# Editing an antibody Fv against a bacterial DUF1059 protein

The target is a bacterial DUF1059 domain-containing protein: MKQNELGLKNGKWLIANCGNYPSESNCKVVLMAPDNQREDLLDAVVDHAVKCHGHANNRELRNEISKMLETMIVS

The starting binder is an antibody Fv: VH: QVQLQQSGTELMRPGASVKISCKAFGYTFTGYLMNWMKQRPGQGLDWIGYIRPRNDKATNNRKFKGKATLTVDRSSSTAYMELSSLTSEDSAVYYCARASPTTNYFAYWGQGTLVTVSA VL: DIVLTQSPTYLAVSLGQRATISCRASESVSKGENSFLHWYQQKPGQPPKLLIYRASDLESGIPARFSGSGSRTDFTLTINPVETDDVATYYCQQSLKKPFTFGSGTKLEIK

Folding the sequences together gives this model.
């Protein structure tokens, strides 16, 4: 059970790296999901931002996070 | 509607201190960073710093460390900036501005507070 | 600190023509697909007014004759066509790295 791969499927993944948000530069949390689970990722990132960083839980926050998501190709 | 209302003009002597207020309306005060900017007459803008109202944590531009102190009163949804040991270099208009949630652009500004320091 | 250099400092444009304002950063203000460069208009006696955020996104209520482009270190604000209401000073601002910094400004006048 040790030394397993991360189990990442090939394809396009979305990434939210908390350290890349200028107001949250000391946070090292990285959240990611396959492209077809975008809304699940956004739910998780918004929850993290609200609970851990004190953001208001509203559409403005979710929209900004959505525009800030990065992409990675796993192959 | 988001609105920021600042305190009025301050006429000060060198060596004094002044505390400027910025009262927030129309949004959840504790959910957004409050920023402060300085603009000397006829010149550009300097970012002084921001404060996170939820936990009182301020982050200041090093150029203003020891000069500007940022605080909030959550019960009145009001941010404050105190300028200490005033000199003529502190004569400027000071603005509060609410940051966007994560990107720190400023869609909402107070009307500005003129501080004049003269002997 | 990231220095933002605007050019020109003064710009005179005929009514109905195109105005182009440049902002150059001393180091990249983009990370991945995102640019942390924003544009403001300021008239005498007023606070700055946000025009464009994230290099190219138009703020709500701002006329479509304002547009932004660029990435990394080179950014442009375009006003086309220029109208009399556009007489103002324009600033770029970066928010990638603290301290956040503003450009030196470009004053637009009508010929």
């Amino acid at each position: 059970m040790k030394q397993n791969e991360l189990g990442l499927k090939n394809g396009k993944w979305l990434i939210a790296n908390c350290g890349n948000y200028p107001s949250e530069s000391n946070c090292k949390v990285v959240l990611m999901a396959p492209d077809n689970q975008r809304e699940d990722l956004l739910d998780a990132v918004v929850d993290h931002a609200v609970k851990c960083h004190g953001h208001a839980n509203n559409r403005e926050l979710r929209n900004e996070i959505s525009k800030m998501l990065e992409t990675m190709i796993v192959s | 509607q988001v609105q920021l209302q600042q305190s009025g003009t301050e006429l000060m002597r060198p060596g004094a201190s002044v505390k400027i207020s910025c009262k927030a309306f129309g949004y959840t005060f504790t959910g957004y960073l409050m920023n402060w900017m300085k603009q000397r007459p006829g010149q550009g803008l300097d970012w002084i710093g921001y404060i996170r109202p939820r936990n009182d944590k301020a982050t200041n531009n090093r150029k203003f460390k020891g000069k500007a102190t940022l605080t909030v009163d959550r019960s009145s949804s009001t941010a404050y900036m105190e300028l200490s040991s005033l000199t003529s270099e502190d004569s400027a208009v000071y603005y509060c501005a609410r940051a966007s949630p994560t990107t720190n652009y400023f869609a909402y500004w107070g009307q500005g507070t003129l501080v004049t320091v003269s002997a | 600190d990231i220095v933002l250099t605007q050019s020109p400092t003064y710009l005179a444009v005929s009514l109905g023509q195109r105005a182009t304002i440049s902002c150059r950063a001393s180091e990249s203000v983009s990370k991945g697909e995102n640019s942390f460069l924003h544009w403001y208009q300021q008239k005498p006696g007023q606070p700055p007014k946000l025009l464009i955020y994230r290099a190219s996104d138009l703020e709500s209520g701002i006329p479509a004759r304002f547009s932004g482009s660029g990435s990394r270190t080179d950014f442009t604000l375009t006003i086309n066509p220029v109208e009399t209401d556009d007489v103002a000073t324009y600033y770029c601002q970066q928010s990638l790295k603290k301290p956040f910094t503003f450009g030196s400004g470009t004053k637009l006048e009508i010929k």

Numbering is sequential along each chain. Binder residues are labelled VH or VL, and unlabelled residues are the target's. Every structure here, like every gain, loss or tie, is a computational estimate rather than a measurement.

The site combines a largely helical stretch, Glu60 to Lys67, with the residues that follow it and two neighbouring segments, Gly19 to Glu24 and His53 to Asn58. CDR-H3 lies against the helix and reaches Tyr21, while CDR-L1 covers Asn20, Pro22 and Met68. CDR-H1 meets Asn58 and Glu60, and CDR-H2 meets Glu24, His53 and Gly54. Each trial edits the incumbent, the best design so far.

## Trial 1: VH Y32F

VH Tyr32, in CDR-H1, rests on Glu60 and hydrogen-bonds to it and to Asn58. Without the hydroxyl, predicted binding is stronger, and the edit is kept. VH Phe32 stays on Glu60, although VH Arg98 loses its salt bridge there and VH Arg52 shifts its hydrogen bond from the backbone of His53 to that of Gly54. Perhaps the hydroxyl's bonds do not repay the cost of shedding water.

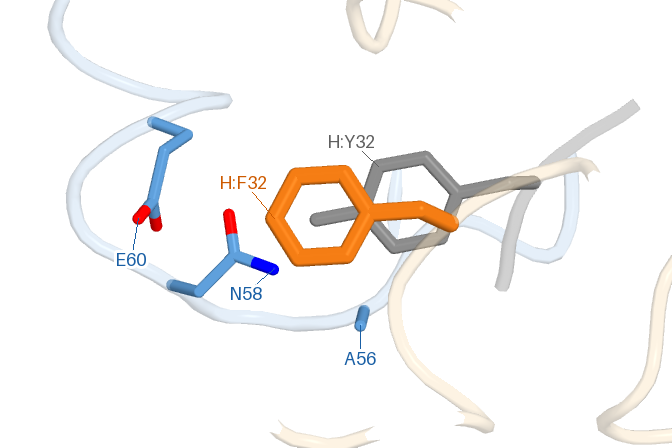
VH Y32F, with the old side chain gray, the new one orange, and target Ala56, Asn58 and Glu60 blue. The close-ups each come from a single predicted structure, whose polar contacts are dashed; the discussion ignores those that don't recur across predictions.

## Trial 2: VH R52H and VL K31L/F36S

VH Arg52, in CDR-H2, bonds to the Gly54 backbone. In CDR-L1, VL Lys31 contacts Gly19 and Asn20, and VL Phe36 covers Pro22 and Met68. Computed binding goes down sharply. The variant cannot be placed reliably on the target, so its contacts are unknown. Removing a ring from a hydrophobic patch is a plausible cause, but any of the edits could contribute.

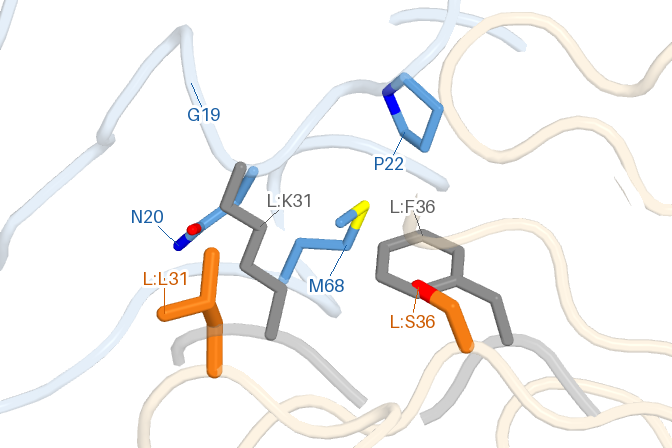
VL K31L/F36S with target Gly19, Asn20, Pro22 and Met68.

## Trial 3: VL K98R

VL Lys98, in CDR-L3, hydrogen-bonds to the Ser23 backbone. Predicted binding is essentially unchanged, and the incumbent stands. Arginine keeps the bond and also leans on Glu24, suggesting that either long cation serves here.

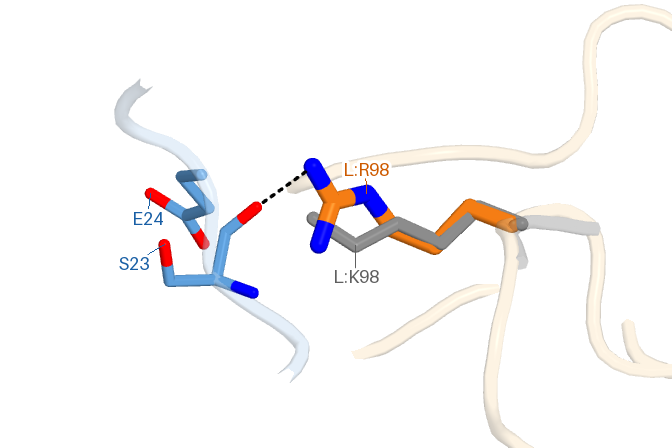
VL K98R beside target Ser23 and Glu24.

## Trial 4: VL K31T/N34V

VL Lys31 bonds to the Gly19 backbone and touches Asn20; VL Asn34 lies against Met68 and bonds to its backbone. The variant is a poorer predicted binder. Threonine finds a hydrogen bond to Asn20, valine keeps only the packing on Met68, and neighbouring VL Glu33 lets go of Glu70. Valine may give up a bond without adding useful surface, though the edits are not separated.

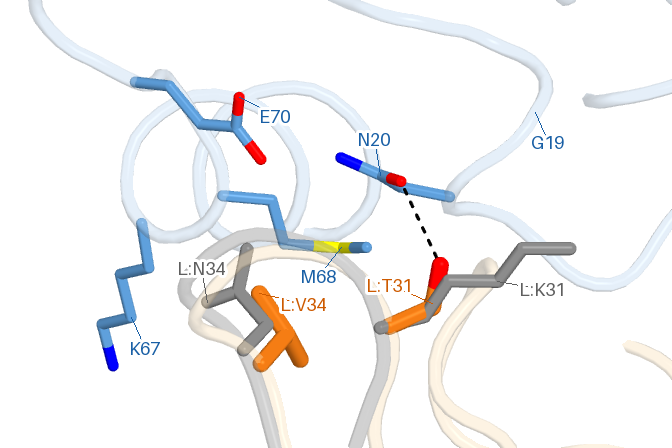
VL K31T/N34V near target Gly19, Asn20, Met68 and Glu70.

## Trial 5: VH G31E/T102I and VL F36Y

VH Gly31, in CDR-H1, only grazes Ala56 and Asn58. VH Thr102, in CDR-H3, touches Tyr21 and bonds to Glu64 through both side chain and backbone. VL Phe36 sits on Pro22 and Met68. Computed binding goes up, and all three edits enter the incumbent.

VH Ile102 keeps the backbone bond and nestles among Tyr21, His55, Leu61, Glu64 and Met68. VH Glu31 meets Ala56 and bonds to Asn58, while VL Tyr36 adds a bond to the Asn20 backbone. Nearby, VL Arg54 gains a salt bridge to Glu64 as VH Tyr105 loses its hydrogen bond there. Isoleucine probably suits this largely hydrophobic pocket better than threonine, but the credit belongs to the set.

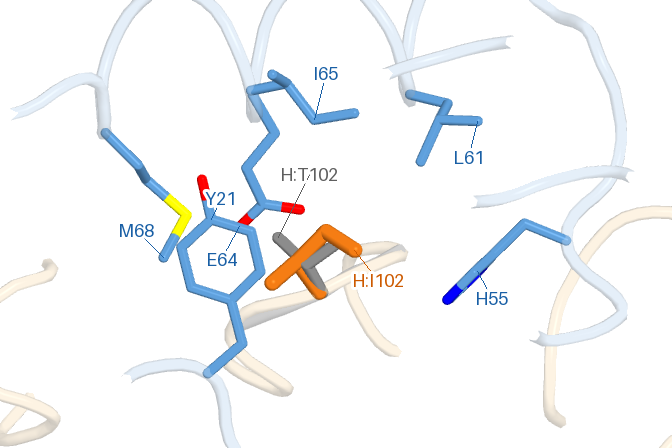
VH T102I among target Tyr21, His55, Leu61, Glu64, Ile65 and Met68.

## Trial 6: VH T103S and VL N34W

VH Thr103, in CDR-H3, holds Glu64 by backbone and side-chain hydrogen bonds, and VL Asn34 touches Met68 and bonds to its backbone. The pair is superior by the score and is carried forward. Serine preserves the bonds to Glu64. Tryptophan gives up the bond to Met68 but spreads across Tyr21, Met68, Leu69 and Glu70, while VH Ile102 exchanges His55 for Ile65. The broad indole seems the likelier contributor, although neither edit is tested alone.

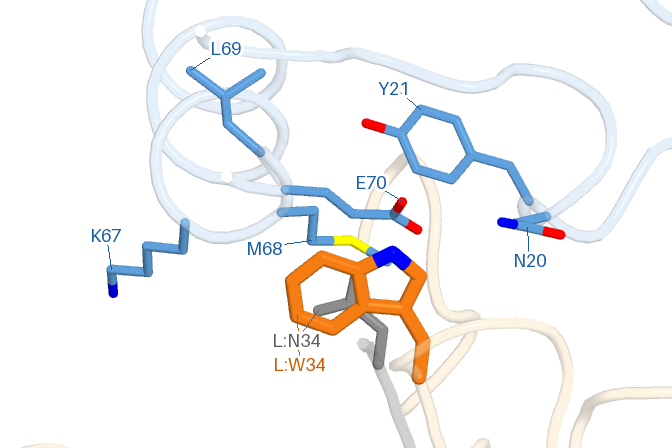
VL N34W with target Tyr21, Met68, Leu69 and Glu70.

## Trial 7: VH E31L/I102M and VL S95H

VH Glu31 contacts Ala56 and Asn58, VH Ile102 occupies the hydrophobic pocket, and VL Ser95, in CDR-L3, just brushes Pro22. Predicted binding is much weaker. No dependable model of the complex emerges, so the cause is uncertain. Leucine cannot make glutamate's hydrogen bond, methionine is longer and more flexible than isoleucine, and histidine needs more room than serine; any of these might matter.

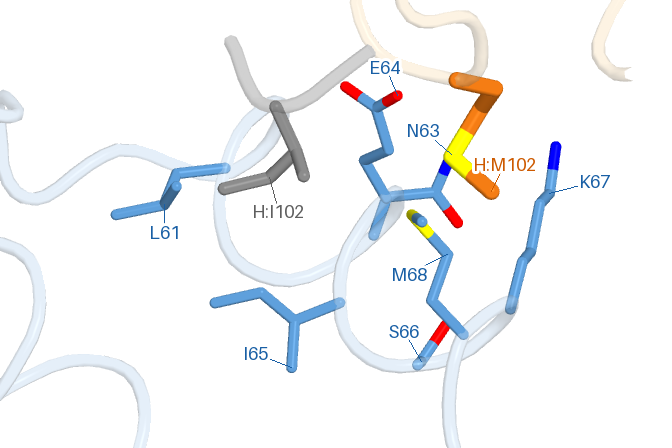
VH I102M, laid onto the earlier design's pose, with target Leu61, Glu64, Ile65 and Met68.

## Trial 8: VH I102F

VH Ile102 lies against Tyr21, Leu61, Glu64, Ile65 and Met68. Phenylalanine there makes a far poorer predicted binder. The ring retains those neighbours and the backbone bond to Glu64, and even reaches Ala49 and His55, so lost contacts cannot explain the drop. More likely the rigid ring is too bulky for the pocket and its extra neighbours reflect crowding.

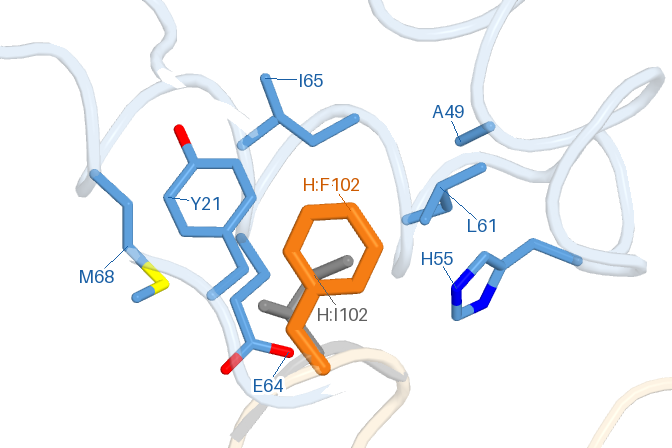
VH I102F among target Tyr21, Ala49, His55, Leu61, Ile65 and Met68.

## Trial 9: VL K31R

VL Lys31 runs along Gly19 and Asn20, bonding to the Gly19 backbone. Computed binding holds about level, so lysine stays. Arginine retains only the Asn20 contact, which suggests that the bond to Gly19 is worth little.

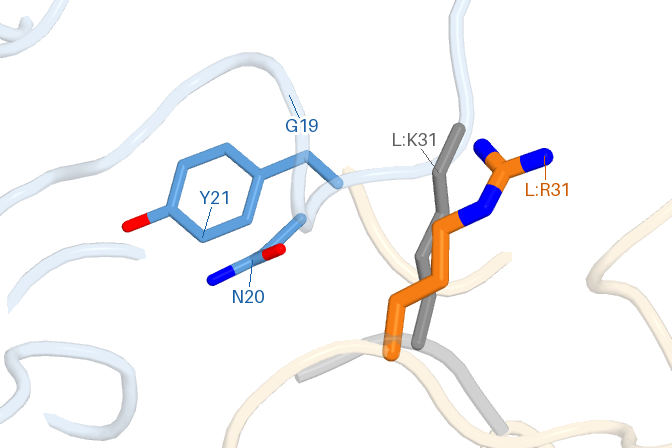
VL K31R beside target Gly19, Asn20 and Tyr21.

## Trial 10: VH R54T

VH Arg54, in CDR-H2, makes glancing contact with Ala56. The result is roughly a tie, and the edit is not kept. Threonine has no persistent partner on the target, and VL Lys98 loses a salt bridge to Glu24. Both interactions appear dispensable.

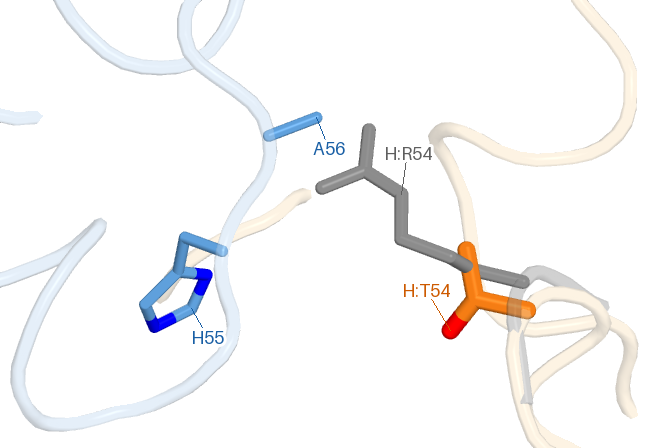
VH R54T near target His55 and Ala56.

## Trial 11: VH I102F and VL W34N/Y36F

VH Ile102 fills the pocket, VL Trp34 spans Tyr21 and Met68 to Glu70, and VL Tyr36 covers Pro22 and Met68 while bonding to Asn20. This combination is far inferior by the score. Back at their starting identities, VL Asn34 contacts only Met68 and VL Phe36 lacks the Asn20 bond. VH Phe102 again sits in the pocket. That edit causes a large drop by itself, so the cost of the reversions cannot be read off.

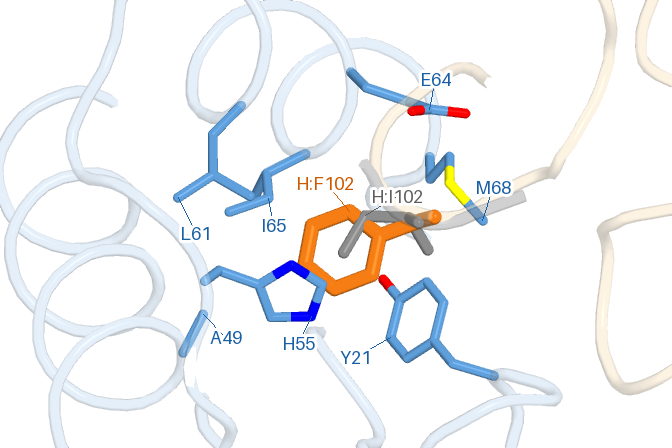
VH I102F with target Tyr21, His55, Leu61, Glu64, Ile65 and Met68.

## Trial 12: VL Y36V/R54H

VL Tyr36 engages Asn20, Pro22 and Met68, while VL Arg54, in CDR-L2, pairs with Glu64 and lies on Met68. Computed binding goes down steeply. Valine reaches only Pro22, and histidine keeps Met68 but not the salt bridge. VL Trp34 also comes away from Tyr21 and Leu69. The shorter side chains probably loosen the whole cluster around Met68, though their shares are unknown.

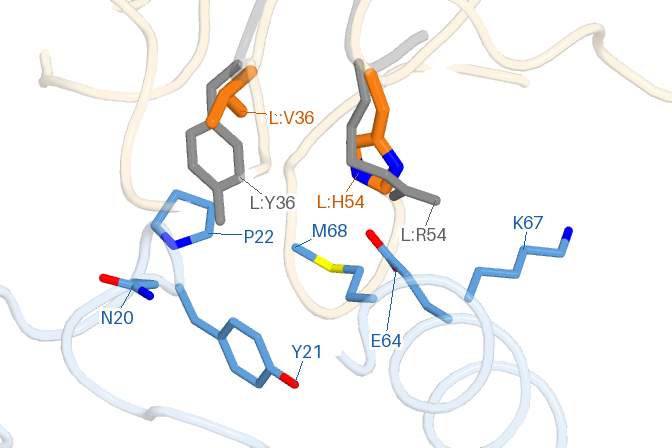
VL Y36V/R54H with target Asn20, Pro22, Glu64 and Met68.

## Trial 13: VH R98K and VL S95Y

VH Arg98, in CDR-H3, now scarcely reaches Glu60, and VL Ser95 is similarly marginal at Pro22. Predicted binding is weaker. Yet lysine forms a salt bridge with Glu60 and tyrosine settles against Pro22, while framework VL Tyr53 loses its bond to Lys67. The contacts do not clearly explain the result; either edit might disturb how the binder's own loops pack.

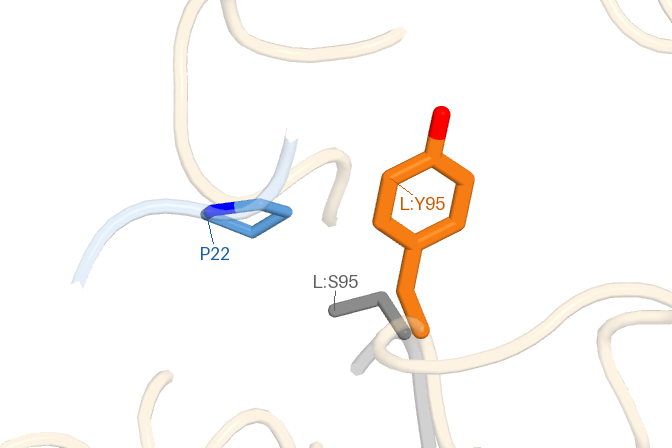
VL S95Y beside target Pro22.

## Trial 14: VH Y50N

VH Tyr50, in CDR-H2, hydrogen-bonds to Glu24. There is no appreciable change in computed binding, and the incumbent remains. Asparagine makes no lasting contact with the target, so the tyrosine's bond seems to add little, as is common where water can substitute.

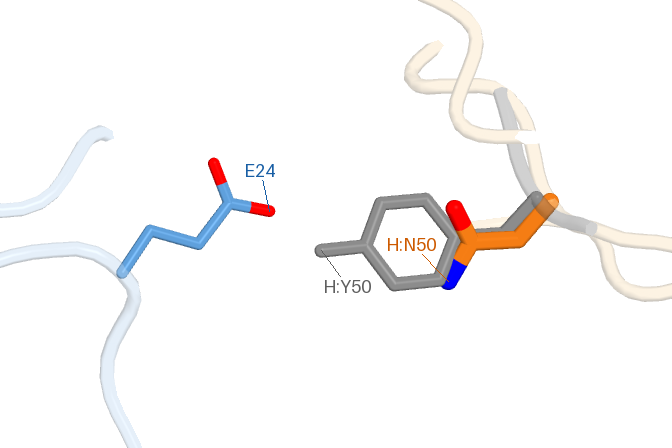
VH Y50N near target Glu24.

## Trial 15: VH S103I and VL Y36F

Both edits remove a hydroxyl: that of VH Ser103 bonds to Glu64, and that of VL Tyr36 to the Asn20 backbone. The variant is inferior by the score. Both bonds disappear, although isoleucine keeps the backbone bond to Glu64 and presses against Glu64 and Met68. VL Arg54 loses its hold on those same residues, and VL Trp34 leaves Tyr21. Isoleucine may displace the arginine, leaving the carboxylate less well partnered, but the VL edit could also contribute.

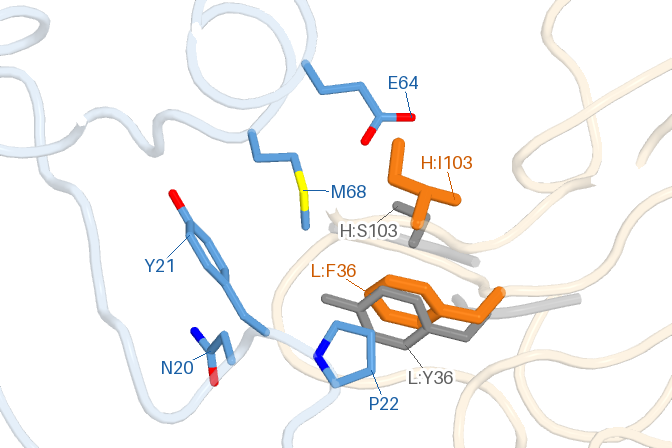
VL Y36F and VH S103I with target Asn20, Pro22, Glu64 and Met68.

## Trial 16: VH R98F

VH Arg98, only just within reach of Glu60, is now edited alone. The product is a poorer predicted binder. Phenylalanine finds no stable target contact, though VH Tyr27 now touches Glu60. Direct contacts explain little here. Since the lysine variant also falls short, albeit with a second edit, arginine may help shape the base of CDR-H3.

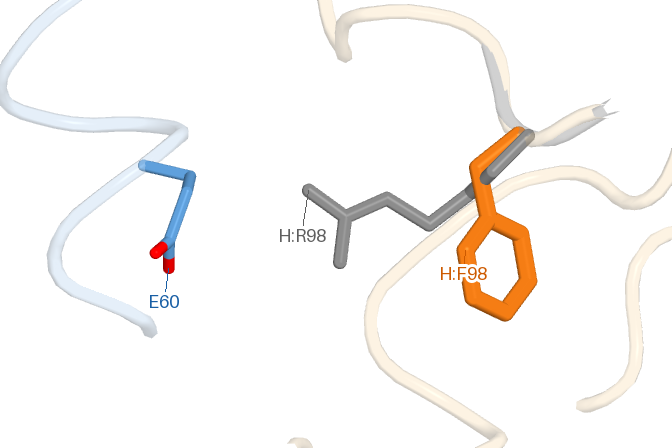
VH R98F near target Glu60.

## Trial 17: VH E31I/R54L

VH Glu31 rests on Ala56 and bonds to Asn58, while VH Arg54 skims Ala56. Predicted binding is far weaker. Isoleucine touches Ala56 and Asn58 without the hydrogen bond, and leucine does not engage the target. Because threonine is tolerated at VH 54, suspicion falls on losing the glutamate, though an exposed leucine could carry its own cost.

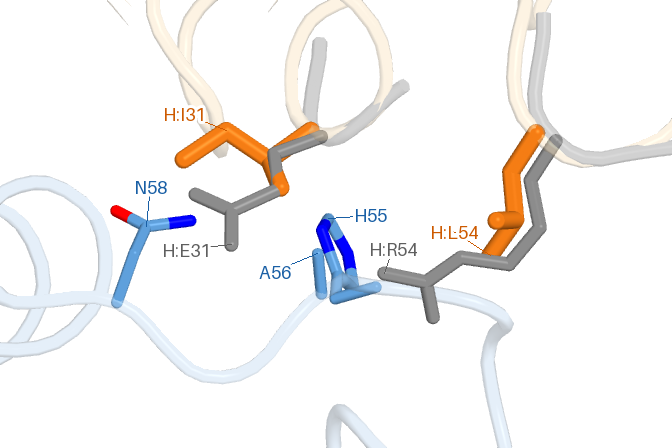
VH E31I/R54L with target His55, Ala56 and Asn58.

## The best design and what the target wants

The best design is that of trial 6, carrying VH G31E/Y32F/T102I/T103S and VL N34W/F36Y. Its predicted binding is much stronger than the starting design's, and its interface is modelled with confidence.

Its sequence is: VH: QVQLQQSGTELMRPGASVKISCKAFGYTFTEFLMNWMKQRPGQGLDWIGYIRPRNDKATNNRKFKGKATLTVDRSSSTAYMELSSLTSEDSAVYYCARASPISNYFAYWGQGTLVTVSA VL: DIVLTQSPTYLAVSLGQRATISCRASESVSKGEWSYLHWYQQKPGQPPKLLIYRASDLESGIPARFSGSGSRTDFTLTINPVETDDVATYYCQQSLKKPFTFGSGTKLEIK

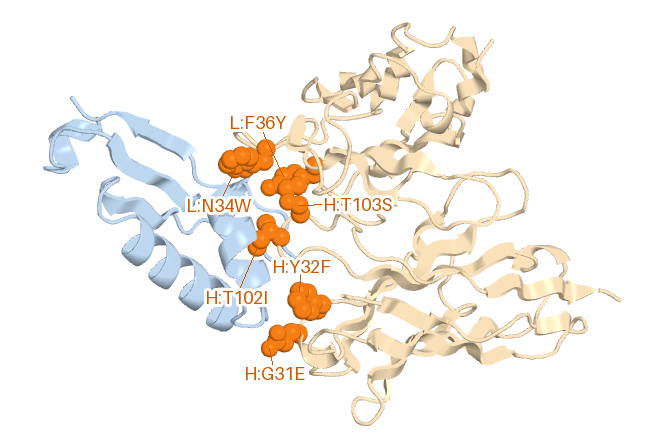
The whole final complex, target pale blue and binder pale orange, with side chains that differ from the start as orange spheres.

The predictions favor a closely fitted hydrophobic centre. At VH 102 that means isoleucine, a medium-sized branched side chain, among Tyr21, Leu61, Ile65 and Met68. Beside it they favor aromatics: tryptophan at VL 34 across Tyr21 and Met68 to Glu70, and tyrosine at VL 36 over Pro22 and Met68, its hydroxyl reaching the Asn20 backbone.

Around that centre, the favored designs give Glu64 polar partners: the CDR-H3 backbone, a small hydroxyl side chain at VH 103 and arginine at VL 54. They also offer Asn58 a glutamate at VH 31. These preferences, like those for the VL aromatics, rest on combined edits. Single edits support phenylalanine over tyrosine at VH 32, and arginine over phenylalanine at VH 98.

The periphery appears more forgiving, with lysine or arginine serving at VL 31 and VL 98, and smaller polar residues tolerated at VH 50 and VH 54. The predictions argue against a ring at VH 102 and, less directly, against small residues at VL 36, bulky ones at VL 95, and aliphatic replacements at VH 31 or VH 103. Added contacts alone are a poor guide to predicted binding here; the side chain also has to match the size and polarity of its place.